Side-chain edits in a minibinder for an Actinomycetota transcriptional repressor

The target is a transcriptional repressor from Actinomycetota, or possibly one domain of it.

Target sequence: MADPRGDIPELDTIVALRLRQVGQRLTPRRRSLLQILRSAIRPLTIHEILDRGSELAMSSAYRNLTVLEHAGVVNRVITKEDFGRYELAEELTEHHHHLVCSSCGLVRDLLPDVDAERLLNVAMRRAIEQGFAPATHRLDIVGLCADCAAREPA

Starting binder: SMTTEEKLENIKKNMQFLEFAILDIIKEMGSGDDSEGILAIKNLIEQYEEYEKIYAELKEELQ

The two are predicted to dock like this:
Amino acid sequence: MADPRGDIPELDTIVALRLRQVGQRLTPRRRSLLQILRSAIRPLTIHEILDRGSELAMSSAYRNLTVLEHAGVVNRVITKEDFGRYELAEELTEHHHHLVCSSCGLVRDLLPDVDAERLLNVAMRRAIEQGFAPATHRLDIVGLCADCAAREPA
Amino acid sequence: SMTTEEKLENIKKNMQFLEFAILDIIKEMGSGDDSEGILAIKNLIEQYEEYEKIYAELKEELQ
């Protein structure tokens, strides 16, 4: 069972291996960023990351997030309404899917669904048949959150 | 639910923040290996350009 306090030594090991592949290492600063992203229930903007990392300089955050993104450890999530959010790469967190509000920019995790995962695995298999190496996937469902839907005229 | 004008203001604020971040990284460069700084600046310029495109699209919606 994963530690509910967000301490997963296995994650640090995987991340260190990914960073080594691009000539980098898991520094205390990078570990701090990973802990912030891991503890979040949704992808975070740079502002939200800086708010949670009280002594984290803006330039340091961007430099290290860029390295983590380059190593495939962190993904940037983009929408037309609120882009530039960061999250752990999906293969590190096992199939994170998002609900995105097109009106207010709210982003939440989509709850797991066995049937949806089965269909996505079929799509992954078809990519392999087309000559792709084993890959991850991303899924964003765009619409209105409950608050925005309730405020829309009938 | 954000109005188009509120979205525009938010995007402009984010673009200004990116400008400050780029300048901050530049100020730290020149004291050693600059490769991480250069990569970050390139990434931030790409993000800035994405914001510019979305800003232009939303401005057209107001017209």

All structures and outcomes described here are computed predictions, and none has been confirmed by experiment.

Mutant 1. The pair N10K and A21W appears highly detrimental to predicted binding. In the starting design, binder Ala21 on helix 1 rests against target Met58 and Tyr62, while Asn10 only grazes target Glu81. The mutant cannot be placed reliably on the target. Tryptophan may be too large for the space alanine fills, although neither edit is tested alone.

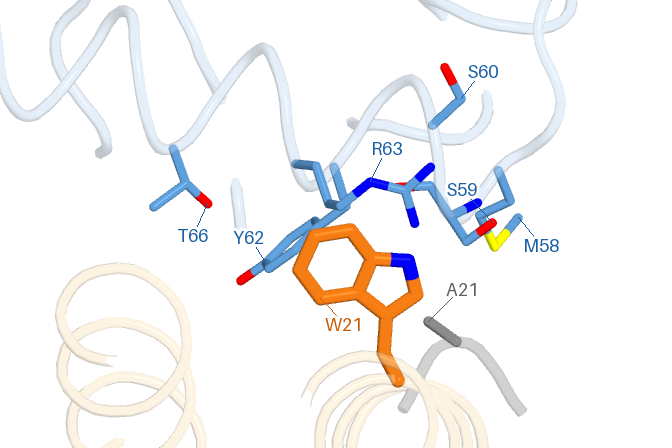
A21W is shown near target Met58 and Tyr62, with the old side chain gray, the new one orange and target residues blue. The close-ups each come from a single predicted structure, whose polar contacts are dashed; the discussion ignores those that don't recur across predictions.

Mutant 2. I'd call E36A with E50R a heavy loser for predicted binding. Both helix 2 glutamates form salt bridges, Glu36 to target Arg30 and Glu50 to target Arg76. No dependable complex emerges after the edits, plausibly because they remove both attractions and put a positive charge beside an arginine.

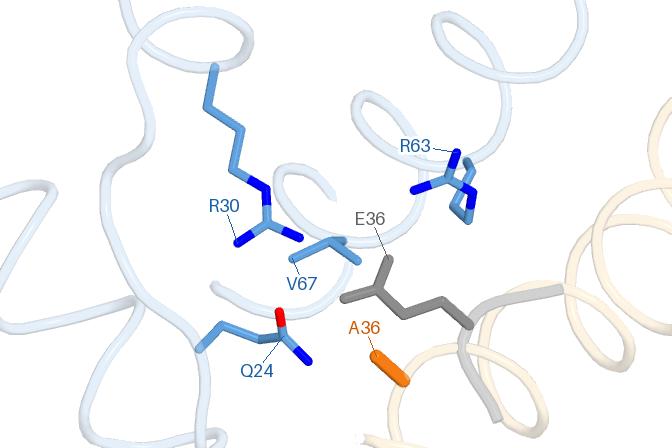
E36A is shown with target Arg30, Arg63 and Val67.

Mutant 3. For E50Q, the computed affinity holds steady. Binder Glu50 pairs with target Arg76 and lies against Ile78, whereas glutamine only brushes them. This salt bridge therefore seems dispensable, but the edit brings no gain and is not kept.

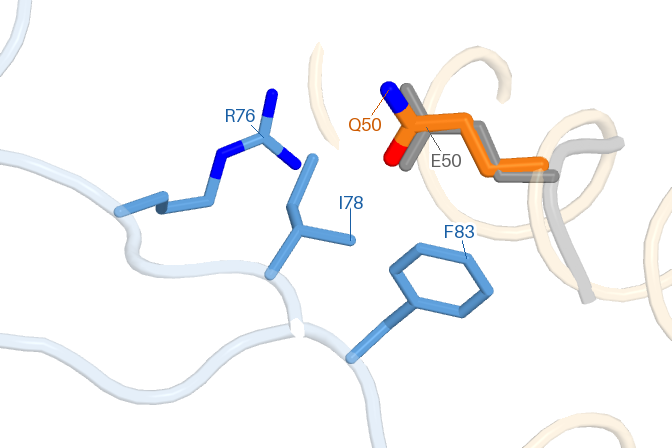
E50Q is shown with target Arg76, Ile78 and Phe83.

Mutant 4. N43Y with Q47Y leaves the modelled hold on the target about as it was. On helix 2, Asn43 hydrogen-bonds to target Glu69 and Gln47 to target Tyr86. After the edits, Tyr43 bonds to target His70 and Tyr47 takes over Glu69, while binder Phe17 loses contact with target Ile46 and Tyr62. Gains and losses may cancel, and the starting design remains the current lead.

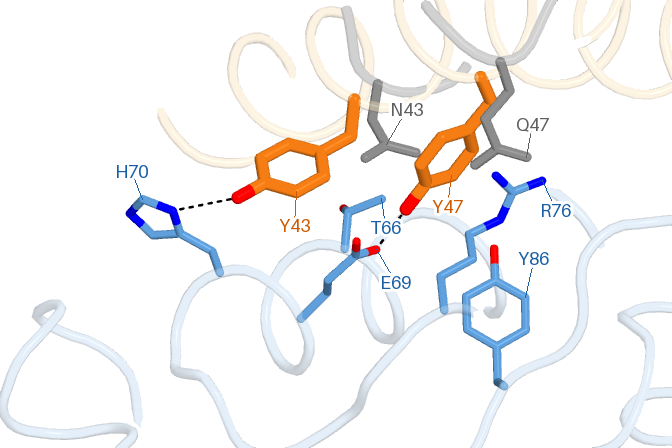
N43Y and Q47Y are shown with target Glu69, His70, Arg76 and Tyr86.

Mutant 5. Incorporating I25H and G37Q is predicted to reduce affinity sharply. Binder Ile25 touches target Ser59, and binder Gly37 just reaches target Arg63. The mutant has no well-defined binding position. Crowding from a new side chain at 37, or a poorly fitting ring at 25, could be responsible.

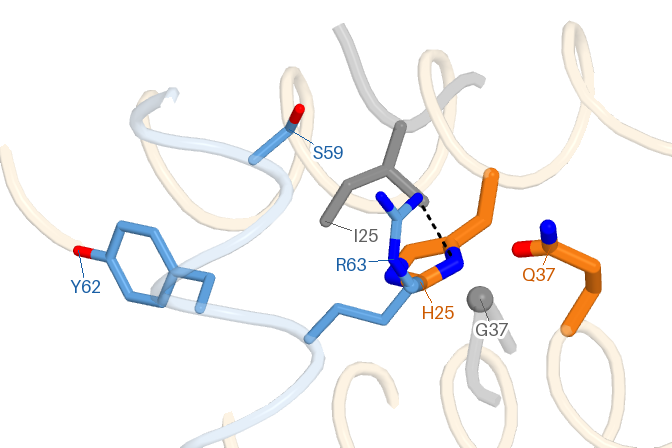
I25H and G37Q are shown with target Ser59, Tyr62 and Arg63.

Mutant 6. The S1N, E36I and Y51H mutant is predicted to perform far worse than the current lead. Binder Ser1 makes only glancing contacts, but Glu36 pairs with target Arg30, and Tyr51 lies against target Phe83 and hydrogen-bonds to its backbone. The mutant's placement is uncertain. Losing the charge at 36 is a suspect shared with mutant 2, though the shorter ring at 51 could matter as much.

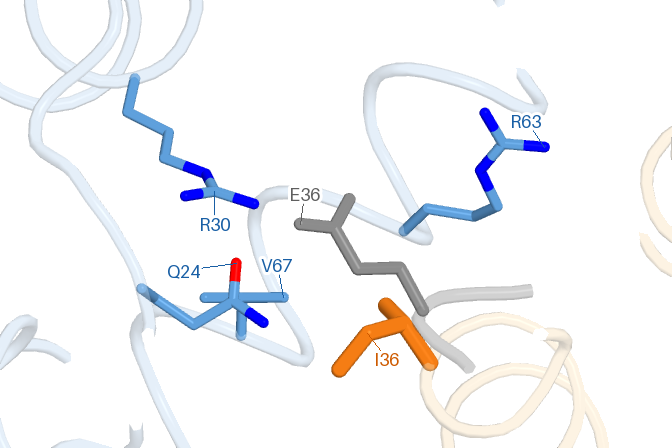
E36I is shown with target Arg30, Arg63 and Val67.

Mutant 7. The pair I11V and N14E appears beneficial to predicted binding. Neither helix 1 position has a lasting target contact beforehand. Now Val11 meets target Phe83, and Glu14 rests against target His47 and hydrogen-bonds to it. A nonpolar group beside an aromatic ring and an acceptor beside histidine are both sensible matches, and either may supply the gain. Both edits enter the current lead.

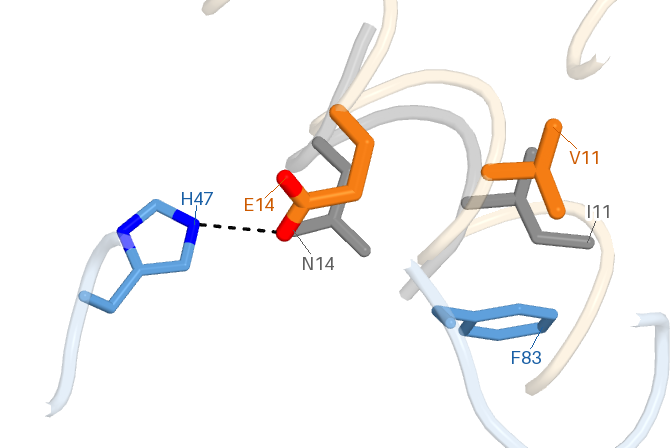
N14E and I11V are shown with target His47 and Phe83.

Mutant 8. I'd call A21L, E28L and E57N together a severe loss for modelled binding. Beforehand, binder Glu28 engages target Ser59 and Arg63, Glu57 pairs with target Lys80, and Ala21 sits against target Met58 and Tyr62. No credible complex results. Bulk at 21 may again cause crowding, but the removal of charges from the binder is an equally possible cause.

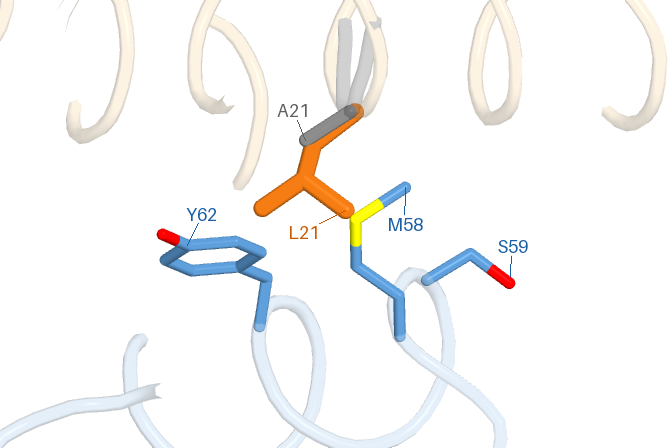
A21L is overlaid on the earlier design's pose, beside target Met58, Ser59 and Tyr62.

Mutant 9. For N10T, L44I and Y51Q, the expected affinity declines steeply. In the current lead, Asn10 touches target Phe83, Leu44 touches target Tyr62, and Tyr51 lies against target Ile78 and Phe83 while bonding to the Gly84 backbone. The new contacts cannot be assigned with confidence. Together with mutant 6, this suggests that the tyrosine matters, without isolating it.

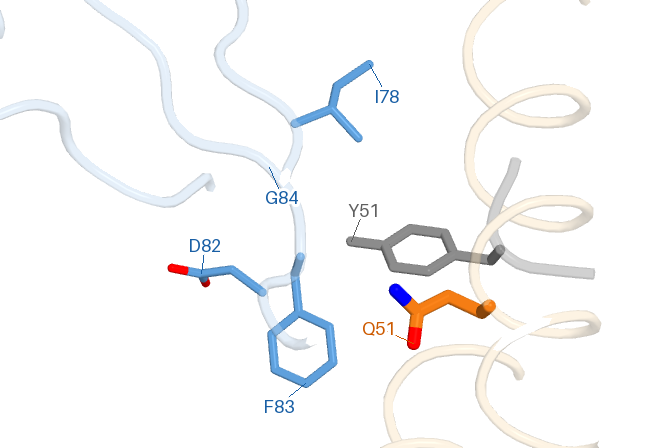
Y51Q is shown with target Ile78, Phe83 and Gly84.

Mutant 10. E50V leaves the predicted hold on the target much looser, with no reliable bound arrangement. In the current lead, Glu50 contacts target Ile78 without forming a salt bridge, so lost ion pairing is a poor explanation. Since glutamine is tolerated in mutant 3, valine's short, branched shape or weaker preference for helices is the likelier problem.

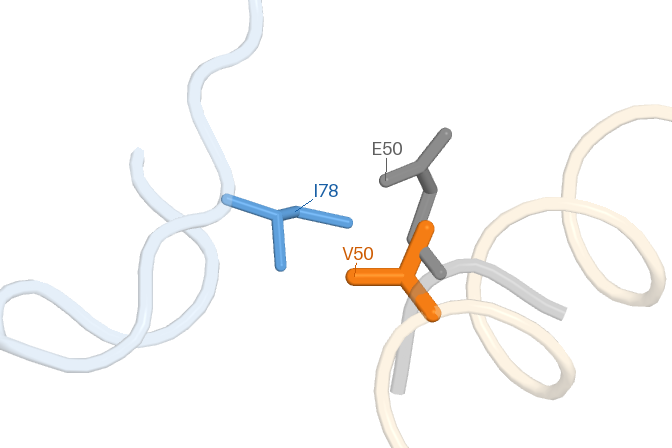
E50V is shown with target Ile78.

Mutant 11. Incorporating N10A and N43E is expected to reduce affinity greatly. Binder Asn10 touches target Phe83, while Asn43 rests on target Thr66 and hydrogen-bonds to Glu69. The mutant finds no convincing position. Glutamate at 43 would replace a hydrogen-bond donor with a charge that repels Glu69, a plausible cause, although N10A may contribute.

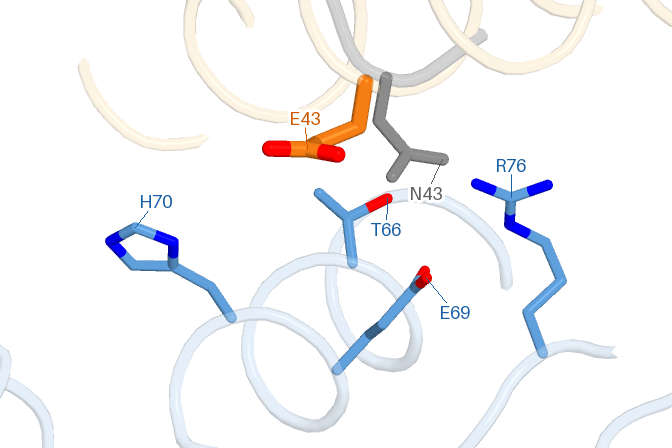
N43E is shown with target Thr66, Glu69, His70 and Arg76.

Mutant 12. The N43G, L44Q and E57W mutant performs far worse in prediction than the current lead. The original binder residues engage target Glu69, Tyr62 and Lys80, respectively, and their replacements yield no trustworthy complex. Glycine can weaken the helix, glutamine makes a nonpolar contact polar, and tryptophan cannot form a salt bridge. Their effects cannot be separated.

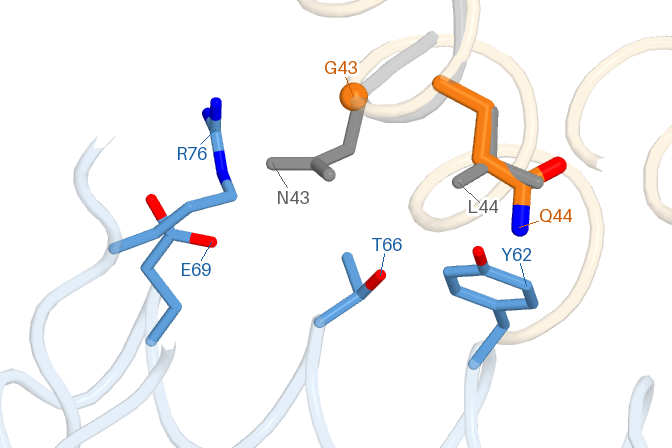
L44Q and N43G are overlaid on the earlier design's pose, beside target Tyr62, Thr66 and Glu69.

Mutant 13. N10R appears beneficial to computed binding. Arginine on helix 1 lies against target Phe83, as asparagine does, while binder Glu14 loses its packing against target His47. The long side chain and flat, charged tip may suit the aromatic ring better, but the contacts alone do not explain the gain. The edit joins the current lead.

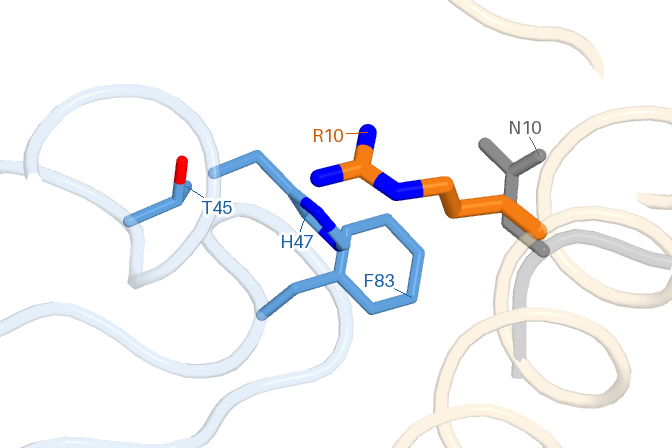
N10R is shown with target Thr45, His47 and Phe83.

Mutant 14. I'd call L23A neutral for predicted binding. Neither leucine nor alanine at this helix 1 position keeps in contact with the target, which probably explains the indifference. The edit is not carried forward.

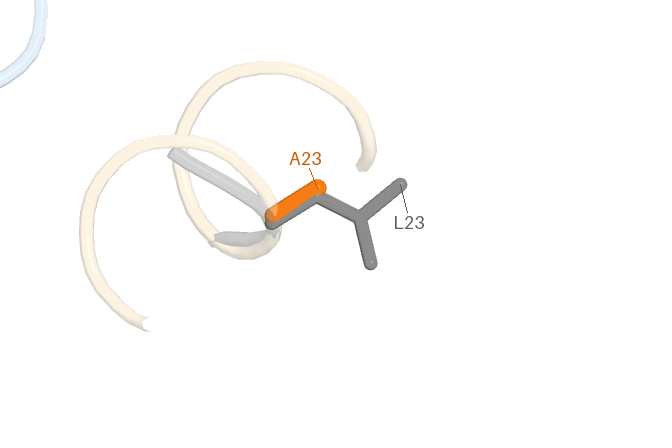
L23A is shown with no target residue near enough to draw.

Mutant 15. For Q47M, the modelled affinity declines. Methionine keeps the contacts with target Arg76 and Ile78 and adds Tyr62, but gives up the hydrogen bond to Tyr86. Binder Ala40 gains target Thr66, while binder Phe17 loses target Ile46 and Tyr62, and binder Ala21 loses target Met58. With these neighbours the losses seem to outweigh the new packing, and the current lead stands.

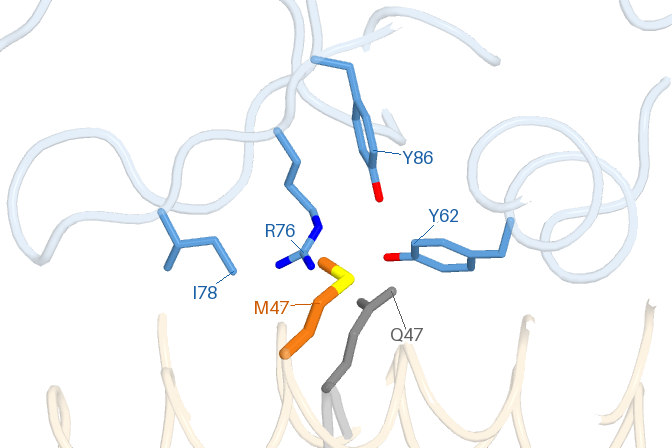
Q47M is shown with target Tyr62, Arg76, Ile78 and Tyr86.

Mutant 16. F17D, Q47M and E50Q together leave the predicted hold tighter. Binder Phe17 spreads over target Ile46, His47, Leu50, Met58 and Tyr62, whereas Asp17 hydrogen-bonds to His47 and still touches Met58. Binder Met47 again reaches target Tyr62, and Gln50 replaces a salt bridge to target Arg76 with a hydrogen bond. Among other shifts, target Ser59 exchanges binder Ile25 and Glu28 for Ala21 and Asp24, and binder Glu36 gains a salt bridge to target Arg63. Because Q47M alone is unfavorable and E50Q is neutral in the starting design, the gain may come from Asp17 or from the edits acting jointly. All three are kept.

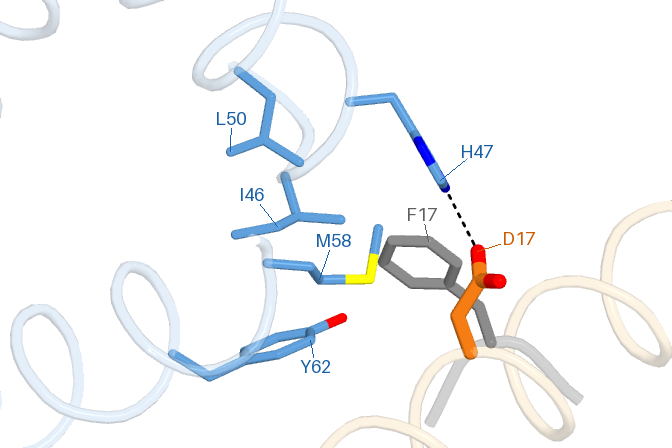
F17D is shown with target Ile46, His47, Leu50, Met58 and Tyr62.

The best design overall is mutant 16, which carries N10R, I11V, N14E, F17D, Q47M and E50Q. It is predicted to bind far better than the starting design, and its interface is modelled with confidence.

Final binder: SMTTEEKLERVKKEMQDLEFAILDIIKEMGSGDDSEGILAIKNLIEMYEQYEKIYAELKEELQ

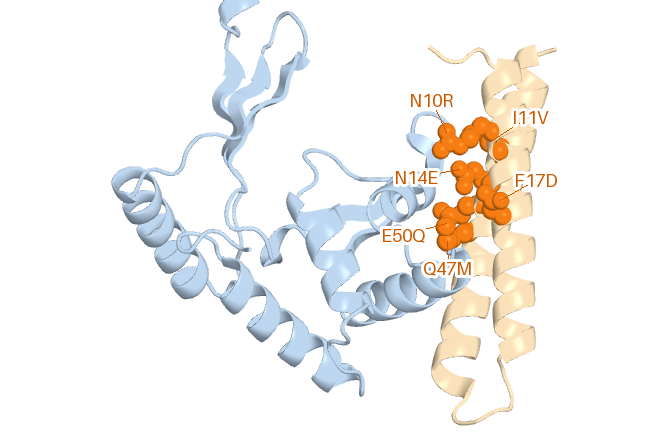
The final complex is shown with the target pale blue, the binder pale orange and side chains that differ from the start as orange spheres.

On helix 1, the predictions favor covering target Phe83 with Arg10 and Val11 and offering target His47 a hydrogen-bond acceptor, a role held first by Glu14 and finally by Asp17. Around target Tyr62 they favor a small Ala21 and nonpolar Leu18 and Leu44, with Met47 succeeding only alongside Asp17 and Gln50. Acidic binder residues at 28 and 36 complement target Arg63 and Arg30. Along helix 2, the favored pattern is an uncharged hydrogen-bonding residue at 43, glutamate or glutamine at 50, and Tyr51 against target Ile78 and Phe83.

The clearest thing to avoid is valine at binder position 50. The predictions also disfavor bulk at 21, loss of charge at 28 or 36, an acid or glycine at 43, and replacement of Leu44 or Tyr51, although those cautions rest on mutants with several edits.